Scientist: The target is a bacterial YchJ-like middle NTF2-like domain-containing protein: MAGCYCGSGVAYESCCGPIHEGAAKADTAEKLMRARYSAFGARKAEFLHQSLHPDHRHDHDIEATRRWAENAEWLGLQIVDVQGGGEADEEGSVEFIATYKEGGMVRPHHEISRFLKQDGDWYFVDGQLVVPKTEKRHQPKVGRNDPCPCGSGKKYKKCCGV

The starting nanobody, numbered sequentially along its chain, is: QVQLQESGGGLVQAGGSLRLSCAASGRTDSILMIGWFRQAPGKEREFVATVLVVFRSYVYADFVKGRFTLSRDNAKNMVYLQMNSLKPEDTAVYYCGAAIETTSDLSPTQYDYWGQGTQVTVSS

Colleague: All the structures and outcomes here are computed, not measured, and real binding may differ.

Scientist: Does serine in place of the nanobody's Asp29 make it a weaker binder?

Colleague: No, predicted binding is essentially unchanged. In CDR1, Asp29 only grazes the target's Asp61, Ala64 and Arg67. Serine adds a backbone hydrogen bond to Arg67 without evident benefit, so the start remains the running best.

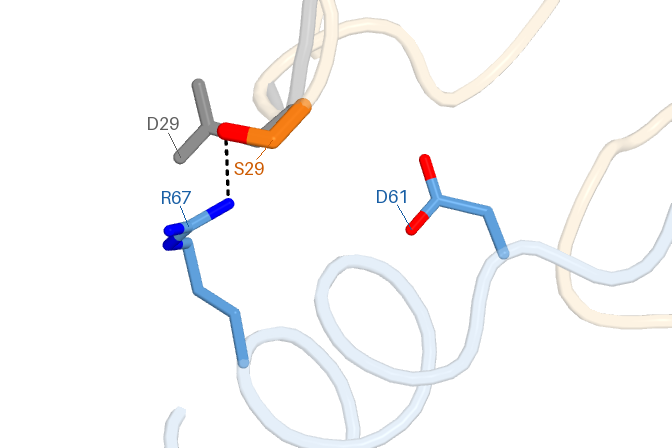
Serine in place of Asp29 near target Asp61 and Arg67, with the old side chain gray, the new one orange and target residues blue. Dashes in these pictures mark polar contacts in a single prediction; the text follows the consensus of the predictions, so the two can differ.

Scientist: Suppose histidine were in place of Tyr58. Would the binder be poorer?

Colleague: Yes, it is predicted to be poorer, and the mutation is dropped. This CDR2 tyrosine rests against target Asp126 and pairs backbone to backbone with Gly127 and Leu129. Histidine keeps only the Gly127 bond, and binder Leu32 loses its packing on target Trp68. The larger ring may help hold the backbones together.

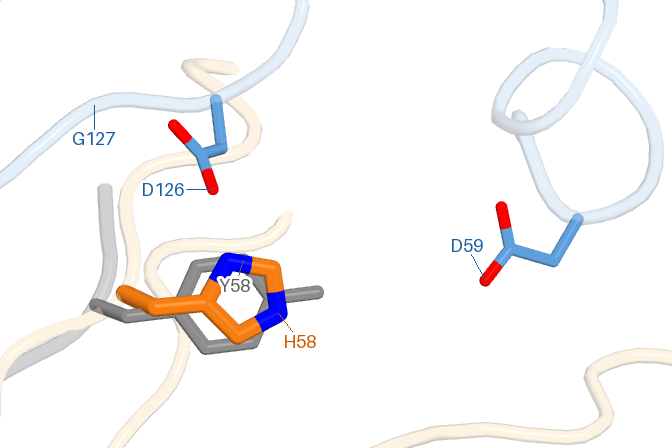
Histidine in place of Tyr58, with target Asp59, Asp126 and Gly127.

Scientist: Is it correct that threonine in place of Leu32, tyrosine in place of Thr102 and asparagine in place of Ser107 together outperform the running best?

Colleague: No, the variant is predicted to underperform and is set aside. In CDR3, Tyr102 gains packing against target Trp68 and Tyr100 and a hydrogen bond to His109, while the binder's Asn107 hardly reaches the target. In CDR1, Thr32 gives up most of leucine's contact with Trp68. That hydrophobic loss might outweigh the gains, but no mutation is tested alone.

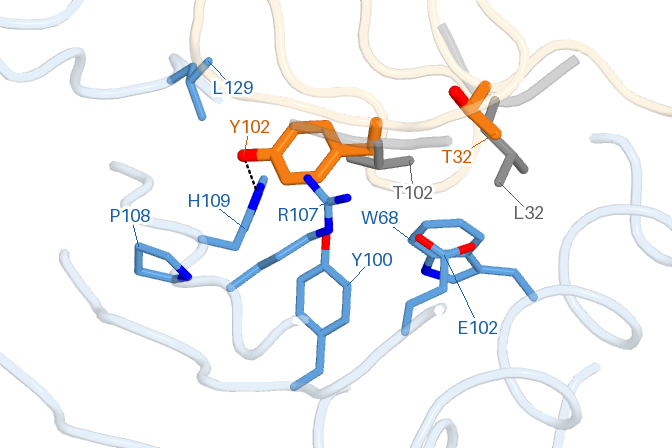
Tyrosine in place of Thr102 and threonine in place of Leu32, with target Trp68, Tyr100 and His109.

Scientist: Are leucine in place of Val54, asparagine in place of Ser57 and lysine in place of Tyr58 an upgrade?

Colleague: No, they are a large predicted downgrade and are discarded. In the running best, Val54 nestles against target Phe40, Thr65 and Trp68, Ser57 hydrogen-bonds to target His109 and Glu111, and Tyr58 pairs with the target backbone. The variant cannot be placed reliably, so its contacts offer no explanation.

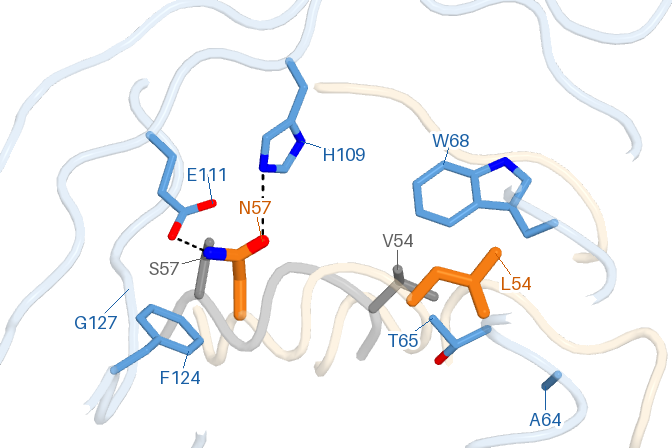
Asparagine in place of Ser57 and leucine in place of Val54, with target Trp68, His109 and Glu111.

Scientist: Does aspartate in place of Glu101 weaken binding?

Colleague: No, modelled binding stays level, and Glu101 remains. The shorter CDR3 side chain loses a salt bridge to target Arg107 and sits near the target's similarly charged Glu102. The contacts don't explain why this is tolerated.

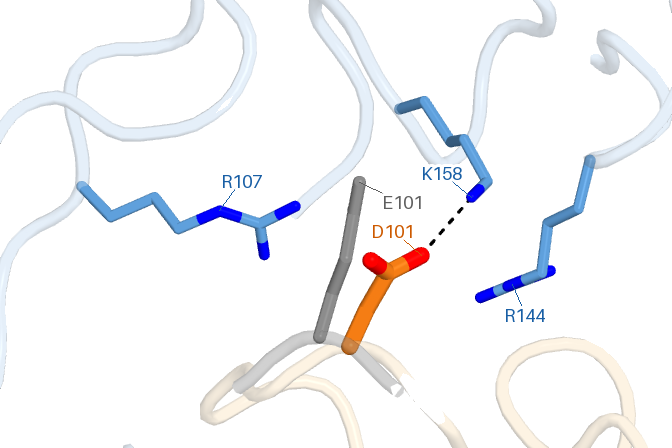
Aspartate in place of Glu101, with target Arg107 and Arg144.

Scientist: Suppose we had leucine in place of Asp29, leucine in place of Val54 and glutamate in place of Asp105. Would binding be poorer?

Colleague: Yes, far poorer in the prediction, so none is kept. Leu29 stays peripheral, and Glu105 gains a salt bridge to target Lys141. Leu54 still meets target Trp68 but loses Phe40 and Thr65. Both rounds containing Leu54 fare very badly, suggesting that the site prefers compact valine, though other mutations accompany it each time.

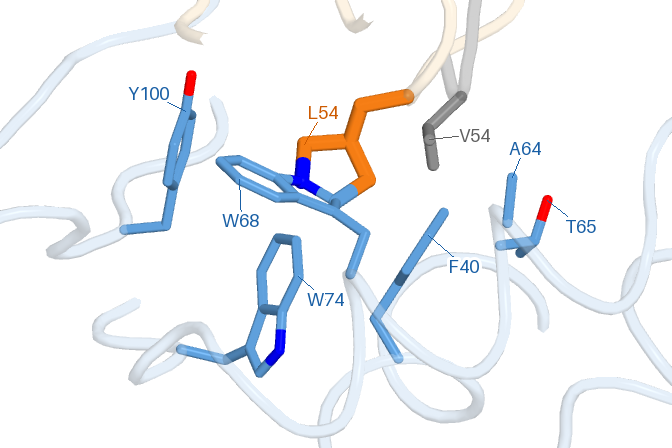
Leucine in place of Val54, with target Phe40, Thr65 and Trp68.

Scientist: Is it fair to say that threonine in place of Ser30 outperforms the running best?

Colleague: No, predicted performance is on par, and serine stays. Neither residue makes lasting contact with the target from this CDR1 position.

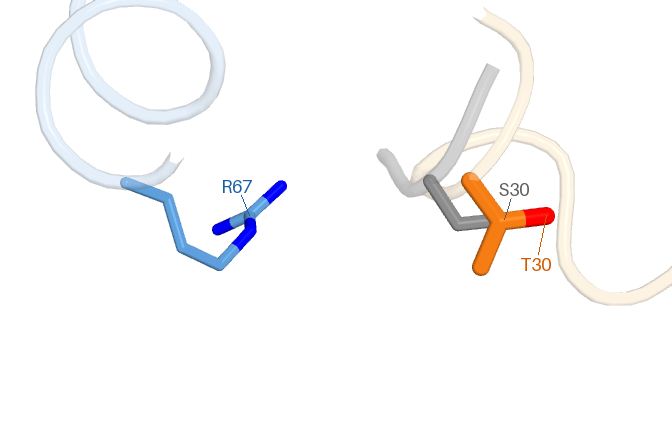
Threonine in place of Ser30, with target Arg67.

Scientist: Is asparagine in place of Gln110 an upgrade?

Colleague: No, it is a predicted sideways move and isn't retained. This CDR3 glutamine only brushes target Arg144, so little seems lost when the shorter asparagine makes no stable contact.

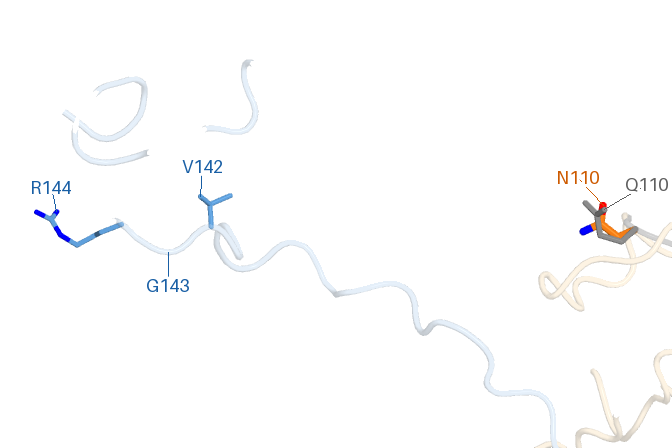
Asparagine in place of Gln110, with target Gly143 and Arg144.

Scientist: Does serine in place of Phe55 make a weaker binder?

Colleague: No, computed binding is about the same, and Phe55 stays. Its ring lies against target Trp68, Trp74, Tyr100 and His109, whereas serine makes only glancing contacts. Neighboring CDR2 residues both gain and lose interactions, which doesn't clearly explain why the ring is dispensable.

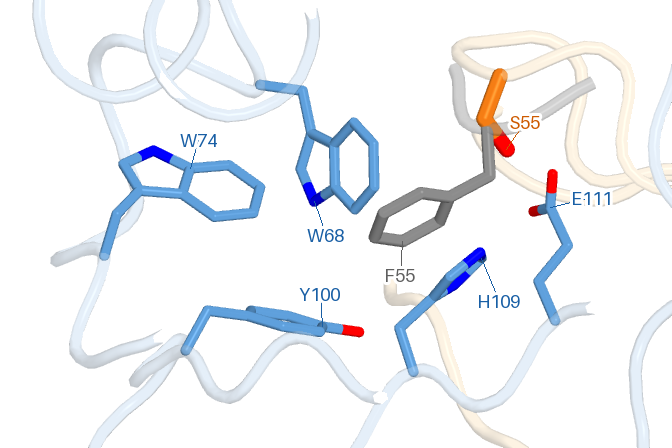
Serine in place of Phe55, with target Trp68, Trp74, Tyr100 and His109.

Scientist: Suppose asparagine were in place of Thr102. Would the binder be poorer?

Colleague: No, it is predicted to be better and becomes the running best. Asn102 keeps the backbone hydrogen bond to target Arg107 but loses the one to Tyr100. Elsewhere, binder Arg56 and Arg72 gain hydrogen bonds to the backbones of target Val125 and Asp59, respectively, and binder Ser57 settles against target Leu129. The benefit may therefore be indirect.

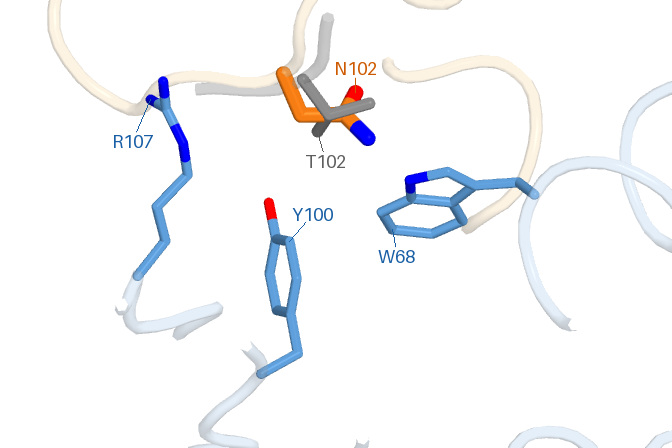
Asparagine in place of Thr102, with target Trp68, Tyr100 and Arg107.

Scientist: Is it correct that alanine in place of Ser57 outperforms the running best?

Colleague: Correct, it does in the prediction, and it is carried forward. Alanine gives up hydrogen bonds to target His109 and Glu111 and fits against Glu111 and Leu129. Burying a hydroxyl means stripping away water, a cost those bonds may not repay. Binder Asp105 also gains a salt bridge to target Lys141, and binder Gln110 engages target Arg144.

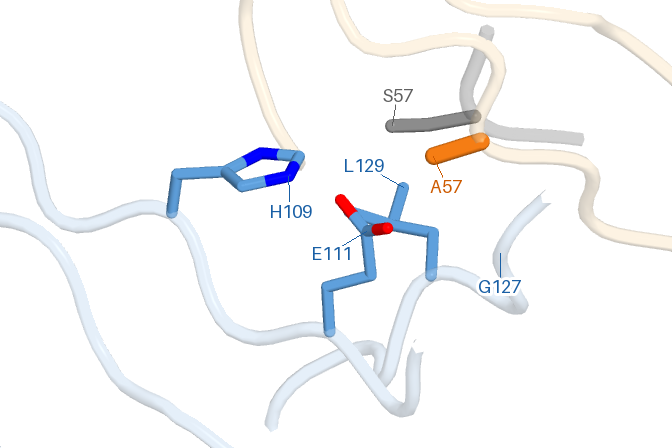
Alanine in place of Ser57, with target His109, Glu111 and Leu129.

Scientist: Is serine in place of Thr109 an upgrade?

Colleague: No, it is modelled as a sideways move, so threonine stays. Serine loses this CDR3 position's backbone hydrogen bonds to target Asn145, suggesting that they contribute little.

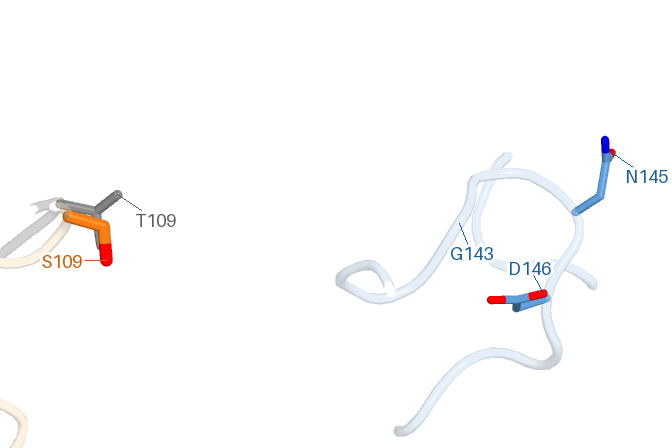
Serine in place of Thr109, with target Gly143 and Asn145.

Scientist: Does aspartate in place of Glu101 weaken the current running best?

Colleague: No, expected binding is again similar, and glutamate remains. Glu101 now forms salt bridges with target Arg107 and Arg144. Aspartate keeps only the latter and approaches target Glu102, so the Arg107 bridge appears optional.

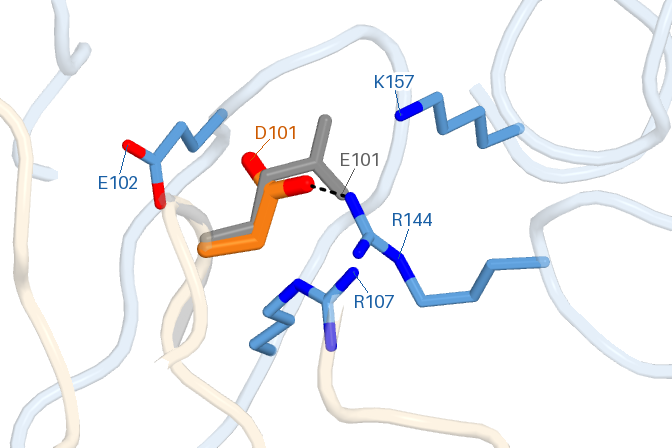
Aspartate in place of Glu101, with target Glu102, Arg107 and Arg144.

Scientist: Suppose methionine were in place of Tyr111. Would binding suffer?

Colleague: No, it is predicted to be about as good, and tyrosine stays. Methionine loses a backbone hydrogen bond to target Asn145, and other CDR3 residues lose salt bridges to target Lys141 and Arg144. That patch seems to carry little weight.

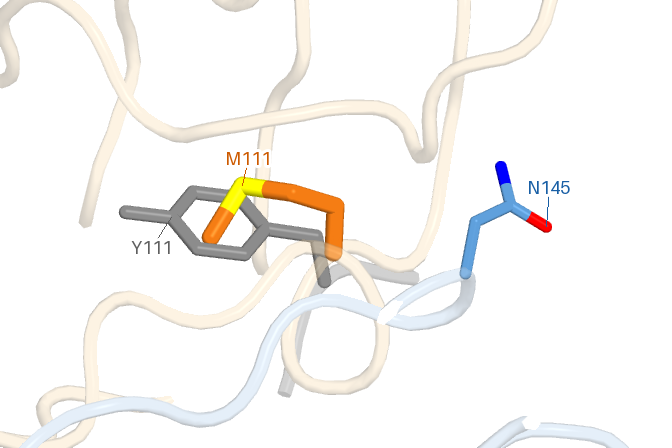
Methionine in place of Tyr111, with target Asn145.

Scientist: Would you say that alanine in place of Gln110 outperforms the running best?

Colleague: No, computed performance is on par, so it isn't adopted. Alanine loses glutamine's packing and backbone hydrogen bond with target Arg144. New contacts from binder Asn102 to target Trp68, and from binder Leu106 to target Val131, may compensate.

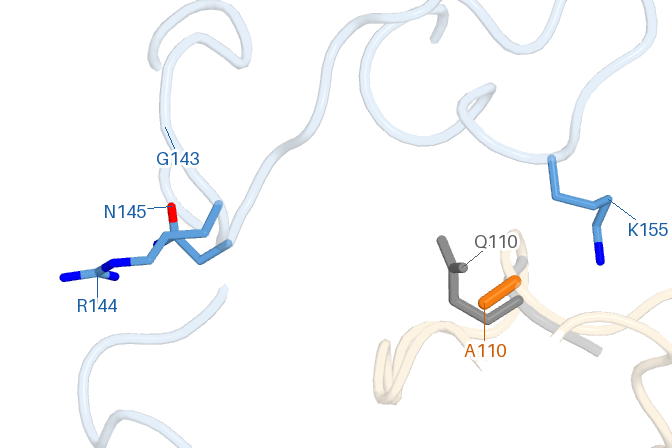
Alanine in place of Gln110, with target Arg144 and Asn145.

Scientist: Are tyrosine in place of Ser30, serine in place of Leu52 and arginine in place of Gln110 an upgrade for the nanobody?

Colleague: Yes, they are a predicted upgrade, and all are kept. Tyr30 lies against target Arg67, where serine had no stable contact, and aromatic rings suit arginine's flat, charged end. Ser52 gives up leucine's packing on target Leu129, while Arg110 leaves target Arg144 and nears the like charge of Arg107. The pose shifts, with binder Tyr58 and Arg72 gaining contacts to target Asp59. No single mutation can take the credit.

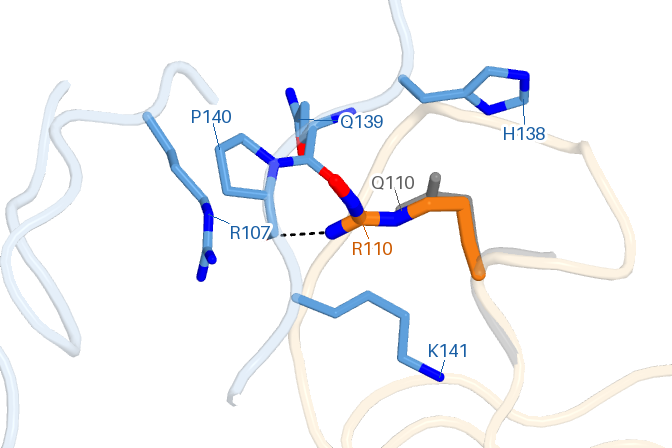
Arginine in place of Gln110, with the old binder laid onto the new pose, near target Arg107, His138 and Lys141.

Scientist: Which design is best overall?

Colleague: That one, carrying Tyr30, Ser52, Ala57, Asn102 and Arg110. It has a confidently modelled interface and is predicted to bind far better than the start: QVQLQESGGGLVQAGGSLRLSCAASGRTDYILMIGWFRQAPGKEREFVATVSVVFRAYVYADFVKGRFTLSRDNAKNMVYLQMNSLKPEDTAVYYCGAAIENTSDLSPTRYDYWGQGTQVTVSS

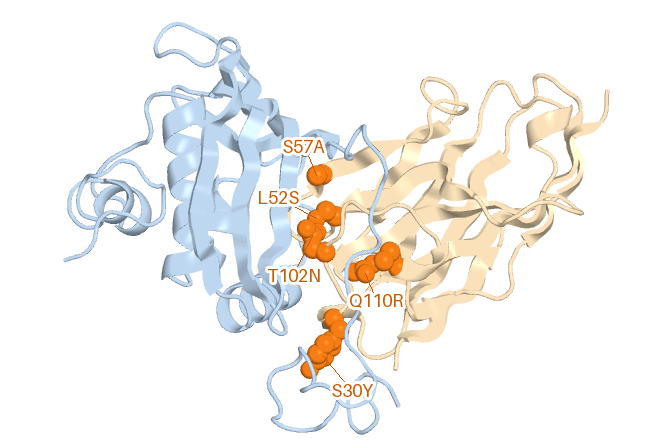
The whole final complex, with the target pale blue, the binder pale orange and the side chains that differ from the start as orange spheres.

Scientist: What does this target want from a binder?

Colleague: The predictions favor an interface built around CDR2. Compact, hydrophobic Val54 fits against target Phe40 and Trp68, and Tyr58 pairs with the backbone of target Gly127 and Leu129. Binder Arg56, though never varied, supplies backbone pairing and a salt bridge to target Asp59. On the binder, small nonpolar alanine at 57 and polar asparagine at 102 each help individually, while aromatic Tyr30 is supported only in combination.

They disfavor replacing binder Tyr58 with histidine and, less certainly, enlarging Val54 or making Leu32 small and polar. Binder positions 55, 101 and 109 to 111 tolerate the replacements tried, and contacts with the target's stretch from Lys141 to Asn145 appear expendable.